The target was chorismate mutase from Acholeplasmataceae.

Target sequence: MSELKEIRKEIEIVDEELVKLFNKRMELVSQLNKEKVVDEKREEELIHKNLLLVNEEFVPYYCDFYNNLFSLSRQYQAKKKGL

Starting binder sequence: SEEELKKRVEKLAKELLEEGMKHGGDEEKIKEFLEKQLDENAPDYVETLFKLILVLSKMFQEMMKQGDEERAEVLQNGMKVALRLIKKKIAEDQ

Backbone model:
């Protein structure tokens, strides 16, 4: 098995775990009380807190990733509430 | 105020890019720039640096879309240095 083929196989394993975590996060988000205004301060605090765990080489990509994740979560919450 | 901090951070990000372009994004010179612009003892020091990273990240994505690799590198190095300063301050306060 080539080194490239082995790396791609490892990425597939990581991606399976990412999907499981994504499903779990979306399920939790759907349980939030939609009557409260979405708290941008809370989202910002999460980005800051977790930024400390990010390999510095990945910081620009991490910030974009998390902002997209928040955007998708808001869309799903609004759809579930009928907005 | 939150709006005043946002405006200050946006100005700081633009100044960081302008200064960093003069030396090709040298991390030590970026660190010196931030240390001159920010007071480590100010109560909003860490918050300012976190917000700066978010602004620099947006600017980075725009420069990458435009193919401006030189500016993108300066911005990325700015984010690295800002994160290191945050970690240093948190460690000192513990």
């Amino acid at each position: 098995m080539s080194e490239l083929k082995e790396i791609r196989k490892e990425i597939e394993i990581v991606d399976e775990e990412l999907v499981k975590l994504f499903n779990k996060r979306m399920e939790l988000v759907s349980q939030l009380n939609k009557e409260k205004v979405v708290d941008e301060k809370r989202e910002e605090e999460l980005i800051h807190k977790n930024l400390l765990l990010v390999n510095e080489e990945f910081v620009p990509y991490y910030c974009d990733f998390y902002n997209n994740l928040f955007s998708l979560s808001r869309q799903y919450q609004a759809k579930k509430k009928g907005l | 105020s939150e709006e005043e901090l946002k405006k200050r951070v946006e100005k700081l990000a633009k100044e960081l890019l302008e200064e960093g372009m003069k030396h090709g994004g040298d991390e030590e010179k970026i660190k010196e720039f931030l240390e001159k612009q920010l007071d480590e003892n100010a109560p909003d020091y860490v918050e300012t640096l976190f917000k700066l990273i978010l602004v620099l990240s947006k600017m980075f994505q725009e420069m990458m879309k435009q193919g401006d690799e030189e500016r993108a590198e300066v911005l990325q190095n700015g984010m690295k240095v800002a994160l290191r300063l945050i970690k240093k301050k948190i460690a000192e306060d513990q």

All structures and binding outcomes described here were computed predictions, not experimental measurements.

## Variant 1

The first substitutions were Glu2Ile, Lys80Arg and Ile86Ser. In the starting binder, Glu2 lay near the like-charged target Glu44, Lys80 touched target Glu56 and formed a salt bridge with Glu57, and Ile86 grazed target Leu52.

The starting design was predicted to be the better binder and remained the current lead. Arg80 moved its salt bridge to target Glu56, while Ile2 and Ser86 made no lasting contact. Losing the link to target Glu57 may have outweighed any relief from repulsion.

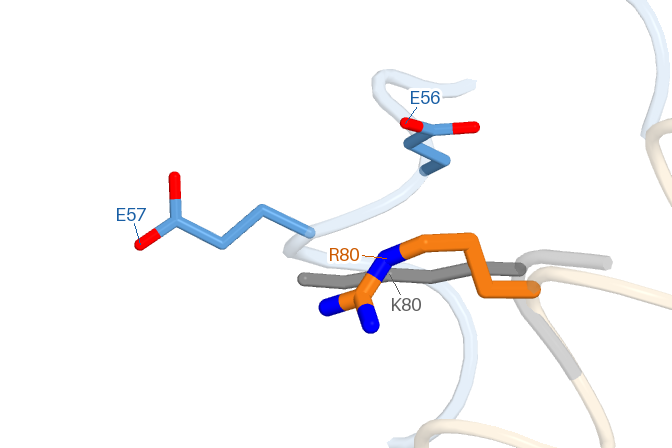
Lys80Arg beside target Glu56 and Glu57, with the old side chain gray, the new one orange and target residues blue. The close-ups each come from a single predicted structure, whose polar contacts are dashed; the text goes by what most predictions agree on, which may be fewer bonds.

## Variant 2

Leu54Glu and Met79Gln made two hydrophobic positions polar. Leu54 had rested against target Ile47 and Cys63, and Met79 against target Val59 and Pro60.

The predicted outcome for binding was essentially no change, and the lead was kept. Glu54 hydrogen-bonded to target His48 but sat near the negative Glu44, so gains and costs may have cancelled. Gln79 retained methionine's partners.

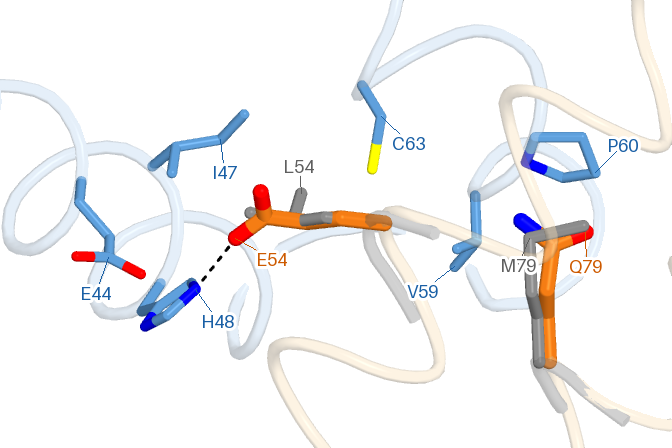
Leu54Glu and Met79Gln among target Glu44, Ile47, His48, Val59, Pro60 and Cys63.

## Variant 3

This variant combined Phe60Val, Met79Leu and Arg84His. Phe60 had covered target Pro60 and Tyr61, Met79 had touched target Val59 and Pro60, and Arg84 had formed a salt bridge with target Glu56.

Swapped into the current lead, these substitutions severely impaired predicted binding. The binder could not be placed reliably, leaving its new contacts unknown. Removing an aromatic ring and a charge pair together was a plausible cause.

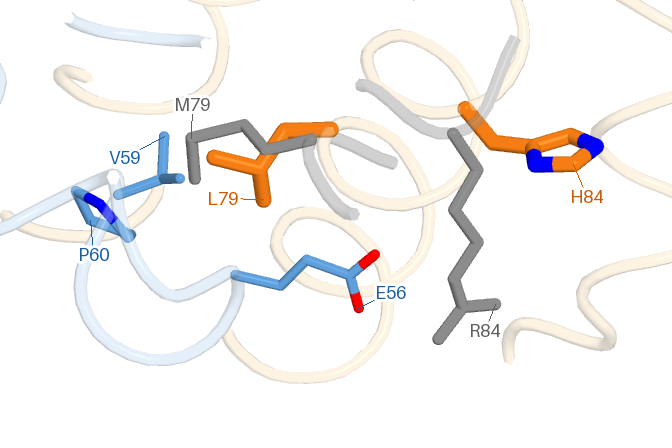
Met79Leu and Arg84His with target Glu56, Val59 and Pro60.

## Variant 4

Leu83Ser and Ile90Lys altered the binder's fourth helix, where Leu83 had leaned on target Glu56 and Ile90 on target Leu52.

The current lead was predicted to be the better binder by far. No dependable bound arrangement emerged, perhaps because a small hydroxyl group and a charged chain were poor replacements for nonpolar packing.

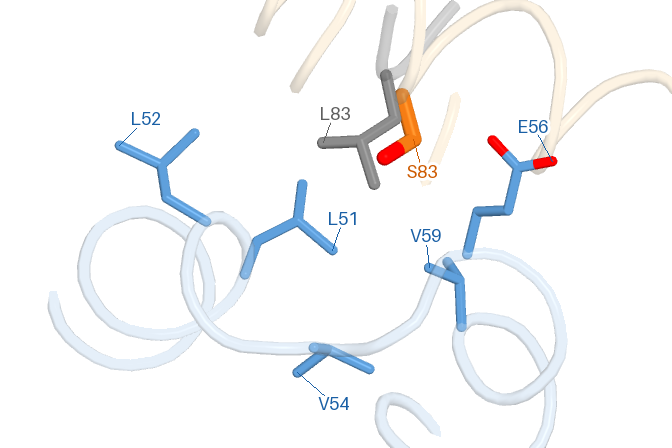
Leu83Ser with target Leu51, Leu52, Val54, Glu56 and Val59.

## Variant 5

Next came Phe50Tyr, Lys87His and Ile90Val. Phe50 had nestled against target His48, Leu51 and Leu52, the last of which also touched binder Lys87 and Ile90.

The computed outcome was a decline in binding. His87 still reached target Leu52, but Tyr50 held only target His48 and Leu51, and Val90 lost steady contact. Thinner coverage of that target Leu52 side chain probably contributed.

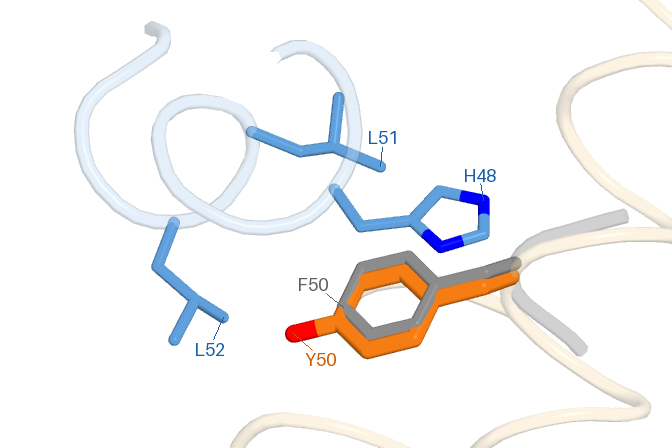
Phe50Tyr beside target His48, Leu51 and Leu52.

## Variant 6

Leu54Asp was paired with Gln76His. Leu54 had contacted target Ile47 and Cys63, while Gln76 had touched target Pro60 and hydrogen-bonded to the backbone of target Glu57.

Introduced into the current lead, the pair boosted predicted binding, and this variant became the new lead. Asp54 lay against target His48 and hydrogen-bonded to it, despite the nearby negative Glu44. His76 kept glutamine's contacts and added packing against target Glu57, while binder Ser57 lost its hydrogen bond to the target Pro60 backbone. A closer fit at either substituted site could have explained the gain.

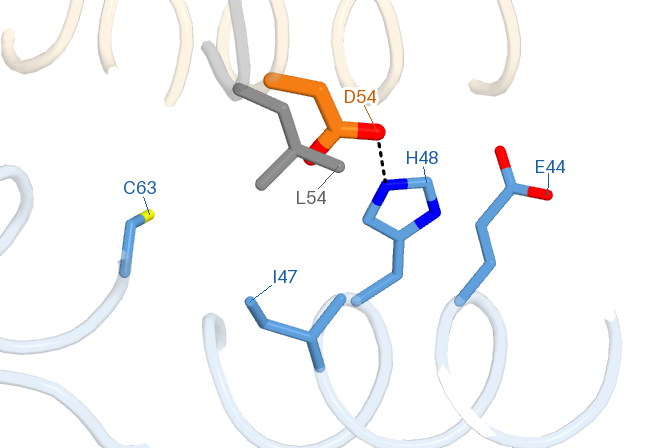
Leu54Asp among target Glu44, Ile47, His48 and Cys63.

## Variant 7

Glu28Lys and Gln37Lys added positive charge to the binder's second helix, where neither original residue had steadily touched the target.

The variant was predicted to roughly match the current lead and was not carried forward. Neither lysine engaged the target, suggesting that charge added away from this acidic site offered little.

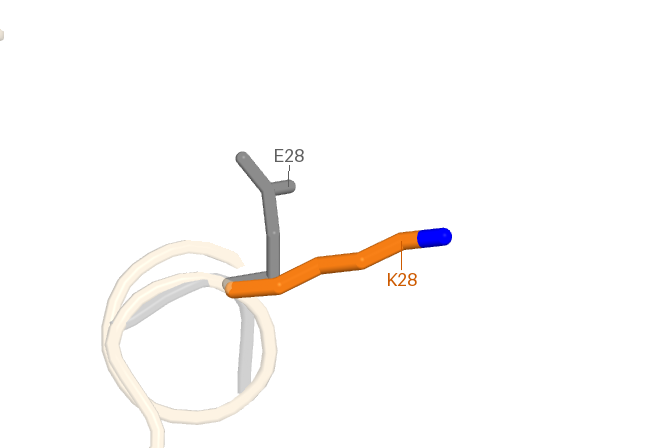
Glu28Lys, with no target residue near enough to draw.

## Variant 8

Glu47Leu, Gln61Met and Met79Ala came together. Glu47 had paired with target Lys41 in the starting design but had no steady partner in the current lead. Gln61 had touched target Asp64, and Met79 target Val59 and Pro60.

The modelled outcome was an improvement in binding, and all three passed into the new lead. Met61 reached target Pro60 as well as Asp64, and binder Ser57 also settled against that proline. Ala79 only brushed target Val59, and Leu47 had no stable contact. Better nonpolar enclosure of target Pro60 was a possible reason, though no substitution was tested alone.

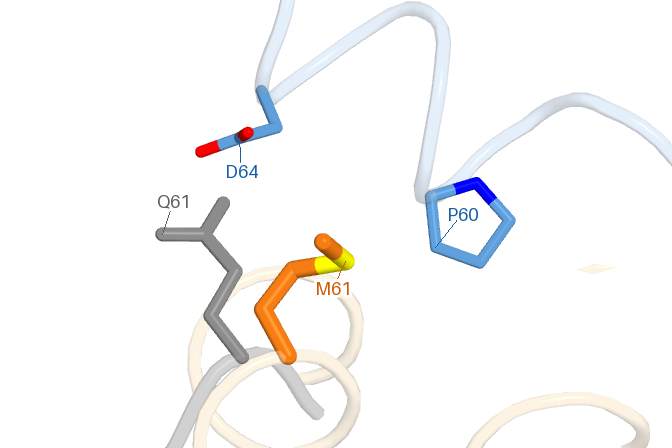
Gln61Met beside target Pro60 and Asp64.

## Variant 9

Ser1Asn, Arg71Lys and Lys88Arg were conservative substitutions at binder positions without lasting target contacts.

Placed in the current lead, they did not appreciably alter predicted binding and were not retained. The new residues also stayed clear of the target, which probably explained the result.

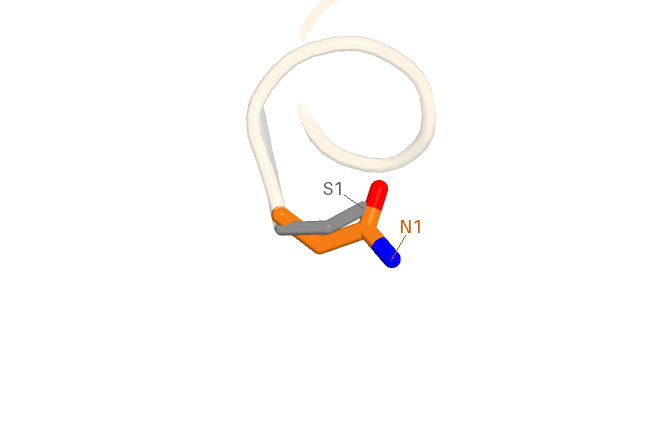
Ser1Asn, with no target residue within drawing range.

## Variant 10

The substitutions were Ile53Phe, Arg84Phe and Ile90Thr. Ile53 had touched target Leu51, Arg84 had paired with target Glu56, and Ile90 had met target Leu52.

The current lead was expected to bind far better, and the variant yielded no trustworthy complex. Crowding at position 53, loss of the salt bridge and reduced hydrophobicity at position 90 were all possible causes.

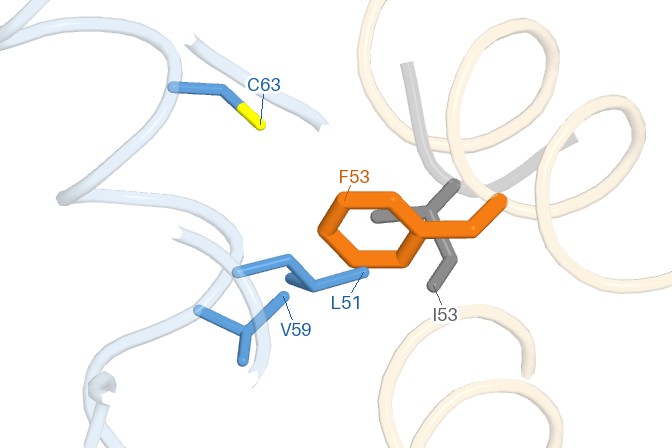
Ile53Phe with target Leu51, Val59 and Cys63.

## Variant 11

Leu83Met and Arg84Met replaced neighbours that had engaged target Glu56, through packing and a salt bridge respectively.

The predicted result was weaker binding. Met83 spread across target Leu51, Leu52, Glu56 and Val59, Met84 touched target Glu56, and binder Lys87 took over the salt bridge. However, binder Phe50 lost target Leu52, and binder Ile53 lost target Leu51. The new contacts apparently failed to repay those given up.

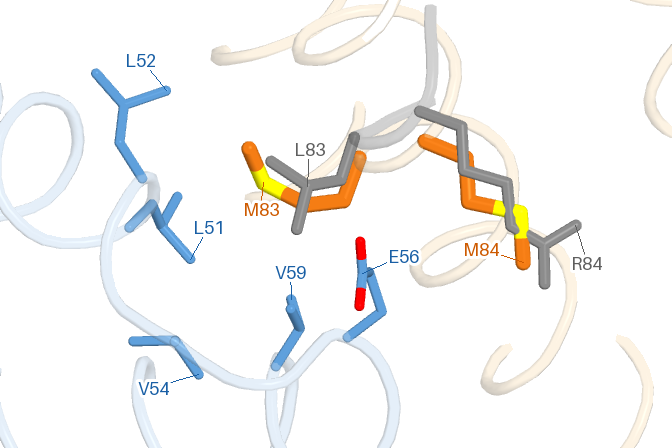
Leu83Met and Arg84Met with target Leu51, Leu52, Val54, Glu56 and Val59.

## Variant 12

Asp54Asn accompanied Phe60Trp. Asp54 had hydrogen-bonded to target His48, and Phe60 had lain against target Pro60 and Tyr61.

Swapped into the current lead, the pair impaired modelled binding. Trp60 kept the same partners, whereas Asn54 left target His48 and only skimmed Asn67. The lost hydrogen bond seemed the likelier cause, although the larger ring could also have mattered.

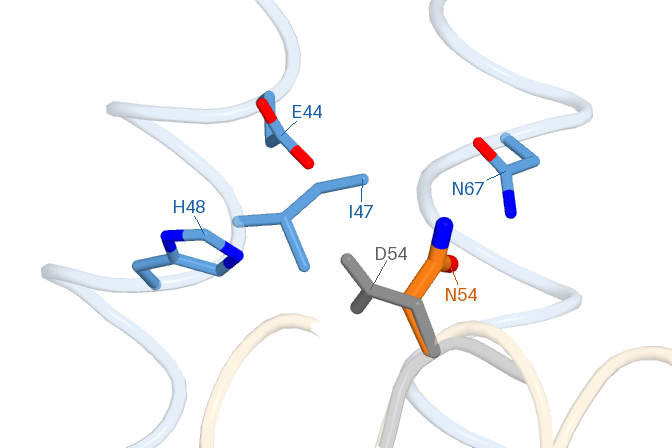
Asp54Asn with target Glu44, Ile47, His48 and Asn67.

## Variant 13

This variant carried Ile53Pro, Phe60Val and Lys80Glu. Ile53 had contacted target Leu51, Phe60 target Pro60 and Tyr61, and Lys80 the acidic target pair Glu56 and Glu57.

The current lead remained much the better predicted binder, and the variant's placement was uncertain. Proline may have disturbed the third helix, valine offered less packing surface, and Glu80 would probably have been repelled by the target's glutamates.

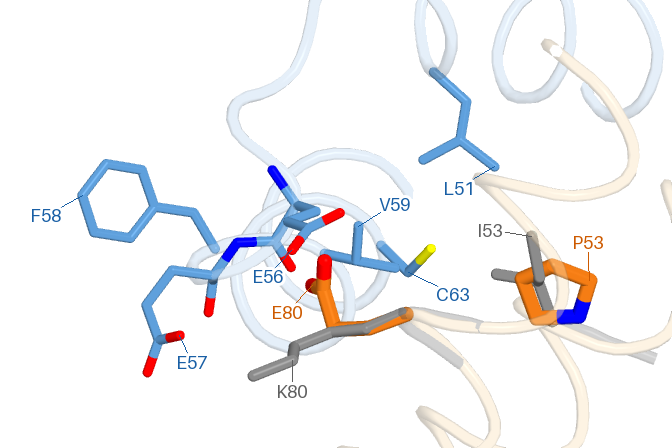
Lys80Glu and Ile53Pro, laid onto the earlier design's pose, with target residues including Leu51, Glu56 and Glu57.

## Variant 14

Ile53Leu, Phe60Ser and Met61Phe all fell in the binder's third helix. Ile53 had met target Leu51, while Phe60 and Met61 had shared target Pro60 and touched target Tyr61 and Asp64 respectively.

The computed outcome was a steep decline in binding, with no reliable bound structure. A ring at position 61 apparently could not replace the one at 60, at least with position 53 also reshaped.

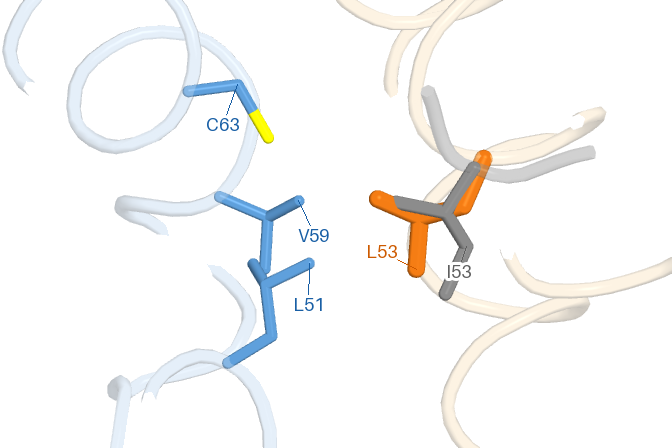
Ile53Leu with target Leu51, Val59 and Cys63.

## Variant 15

Phe50His, Ser57Glu and Ile90Leu followed. Phe50 had covered target His48, Leu51 and Leu52, Ser57 had fitted against target Pro60 and Cys63, and Ile90 had touched target Leu52.

Built into the current lead, they sharply weakened predicted binding. The new contacts could not be established, but glutamate may have been too large for serine's space, and histidine too polar for the target's leucines.

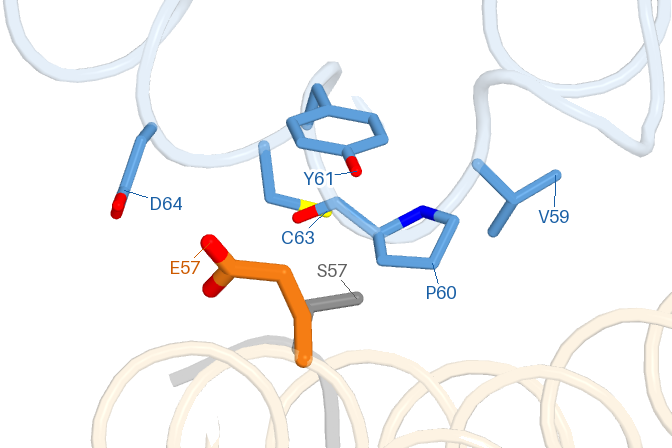
Ser57Glu with target Val59, Pro60, Tyr61, Cys63 and Asp64.

## Variant 16

Ser57Pro was combined with Arg84Gln. Ser57 had sat against target Pro60 and Cys63, and Arg84 had paired with target Glu56.

The current lead was predicted to outperform this variant by a wide margin. Pro57 kept serine's partners, and Gln84 touched and hydrogen-bonded to target Glu56. The contacts alone did not explain so large a drop, but helix strain from proline and the missing charge pair might have.

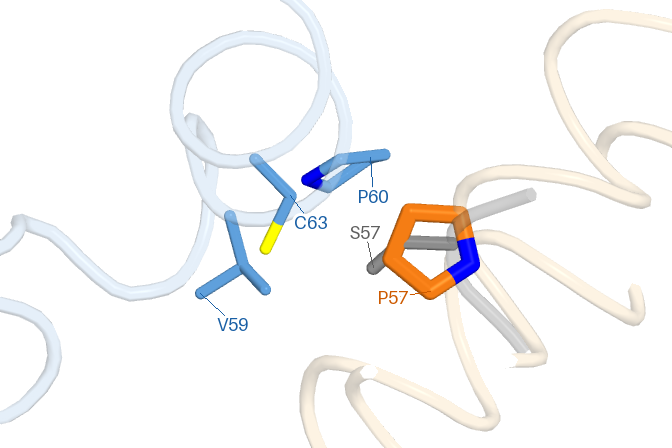
Ser57Pro beside target Val59, Pro60 and Cys63.

## Variant 17

Phe60Leu and Arg84His changed the ring that had covered target Pro60 and Tyr61 and the salt-bridge partner of target Glu56.

The modelled result was a large loss of binding. Leu60 held only target Pro60, His84 had no steady partner, and binder Asp54 lost its packing against target His48. Binder Met61 and Met64 now reached target Tyr61, but seemingly could not compensate.

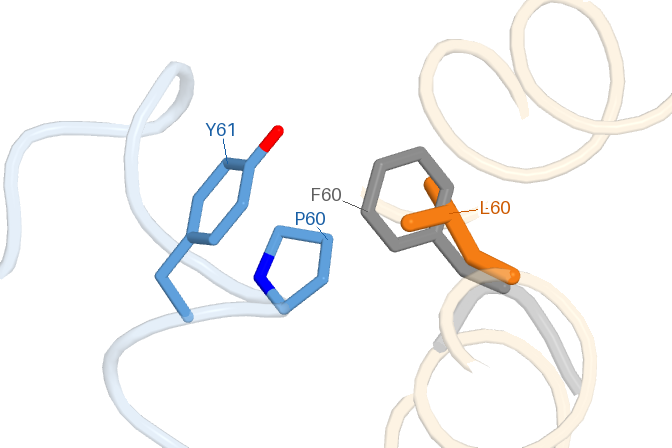
Phe60Leu beside target Pro60 and Tyr61.

## Variant 18

The substitutions were Asp54His and Lys80Tyr. Asp54 had hydrogen-bonded to target His48, while Lys80 had touched target Glu56 and paired with Glu57.

Swapped into the current lead, they greatly impaired predicted binding. His54 merely grazed target Asn67, Tyr80 lay against both target glutamates without a salt bridge, and binder Leu83 lost target Glu56. Packing alone probably could not replace the polar links.

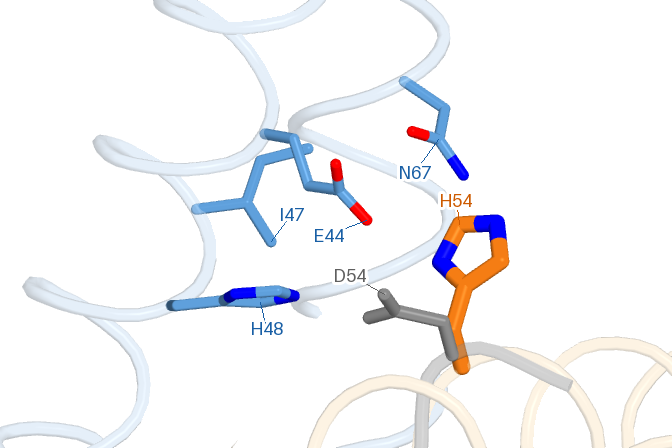
Asp54His with target Glu44, Ile47, His48 and Asn67.

## Variant 19

Ile53Leu, Asp54Lys and Ala79Phe were made together. Ile53 had contacted target Leu51, Asp54 had engaged target His48, and Ala79 had just reached target Val59.

The current lead was computed to be the far stronger binder. The variant sat differently, with Phe79 against target His48, Leu51 and Cys63, while Leu53 and Lys54 made only glancing contacts. The added bulk or the reversed charge may have displaced the original arrangement.

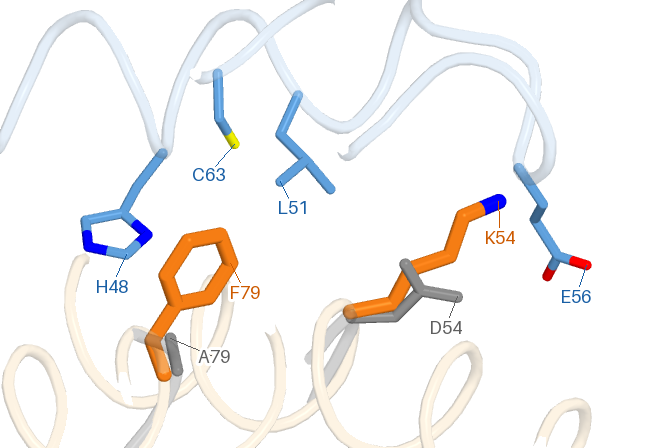
Asp54Lys and Ala79Phe with target His48, Leu51, Glu56 and Cys63, the old binder laid onto the new pose.

## What the predictions favored

The best design was variant 8, which carried Leu54Asp and Gln76His along with Glu47Leu, Gln61Met and Met79Ala. It was predicted to bind far better than the starting design, through a confidently modelled interface.

Final binder sequence: SEEELKKRVEKLAKELLEEGMKHGGDEEKIKEFLEKQLDENAPDYVLTLFKLIDVLSKMFMEMMKQGDEERAEVLHNGAKVALRLIKKKIAEDQ

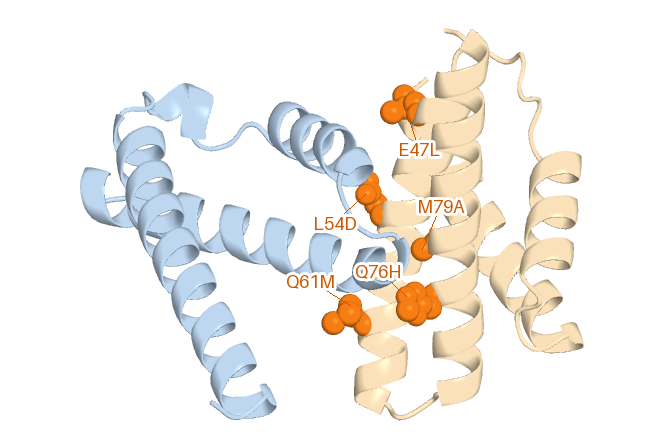
The whole final complex, with the target pale blue, the binder pale orange and side chains that differ from the start as orange spheres.

The binder's third and fourth helices carried the interface. Because substitutions always came in groups, the preferences at single positions remained inferences. The predictions favored hydrophobic Phe50, Ile53 and Ile90, helped by the chain of Lys87, over target Leu51 and Leu52. Around target Pro60 they favored a small Ser57, an aromatic Phe60, a flexible nonpolar Met61, and His76, which also bonded to the target backbone. Alanine sufficed at binder position 79.

They also favored positive side chains directly opposite the target's acids: binder Lys51 at target Glu44, Lys80 at target Glu57 and Arg84 at target Glu56, with binder Leu83 packed alongside. The short, acidic Asp54 suited target His48, whereas changes confined to positions away from the interface made little difference. The predictions disfavored variants that put proline in the third helix, shrank Phe60, reshaped Ile53, made the hydrophobic contacts at 50, 83 or 90 polar, or removed the positive charge at 80 or 84.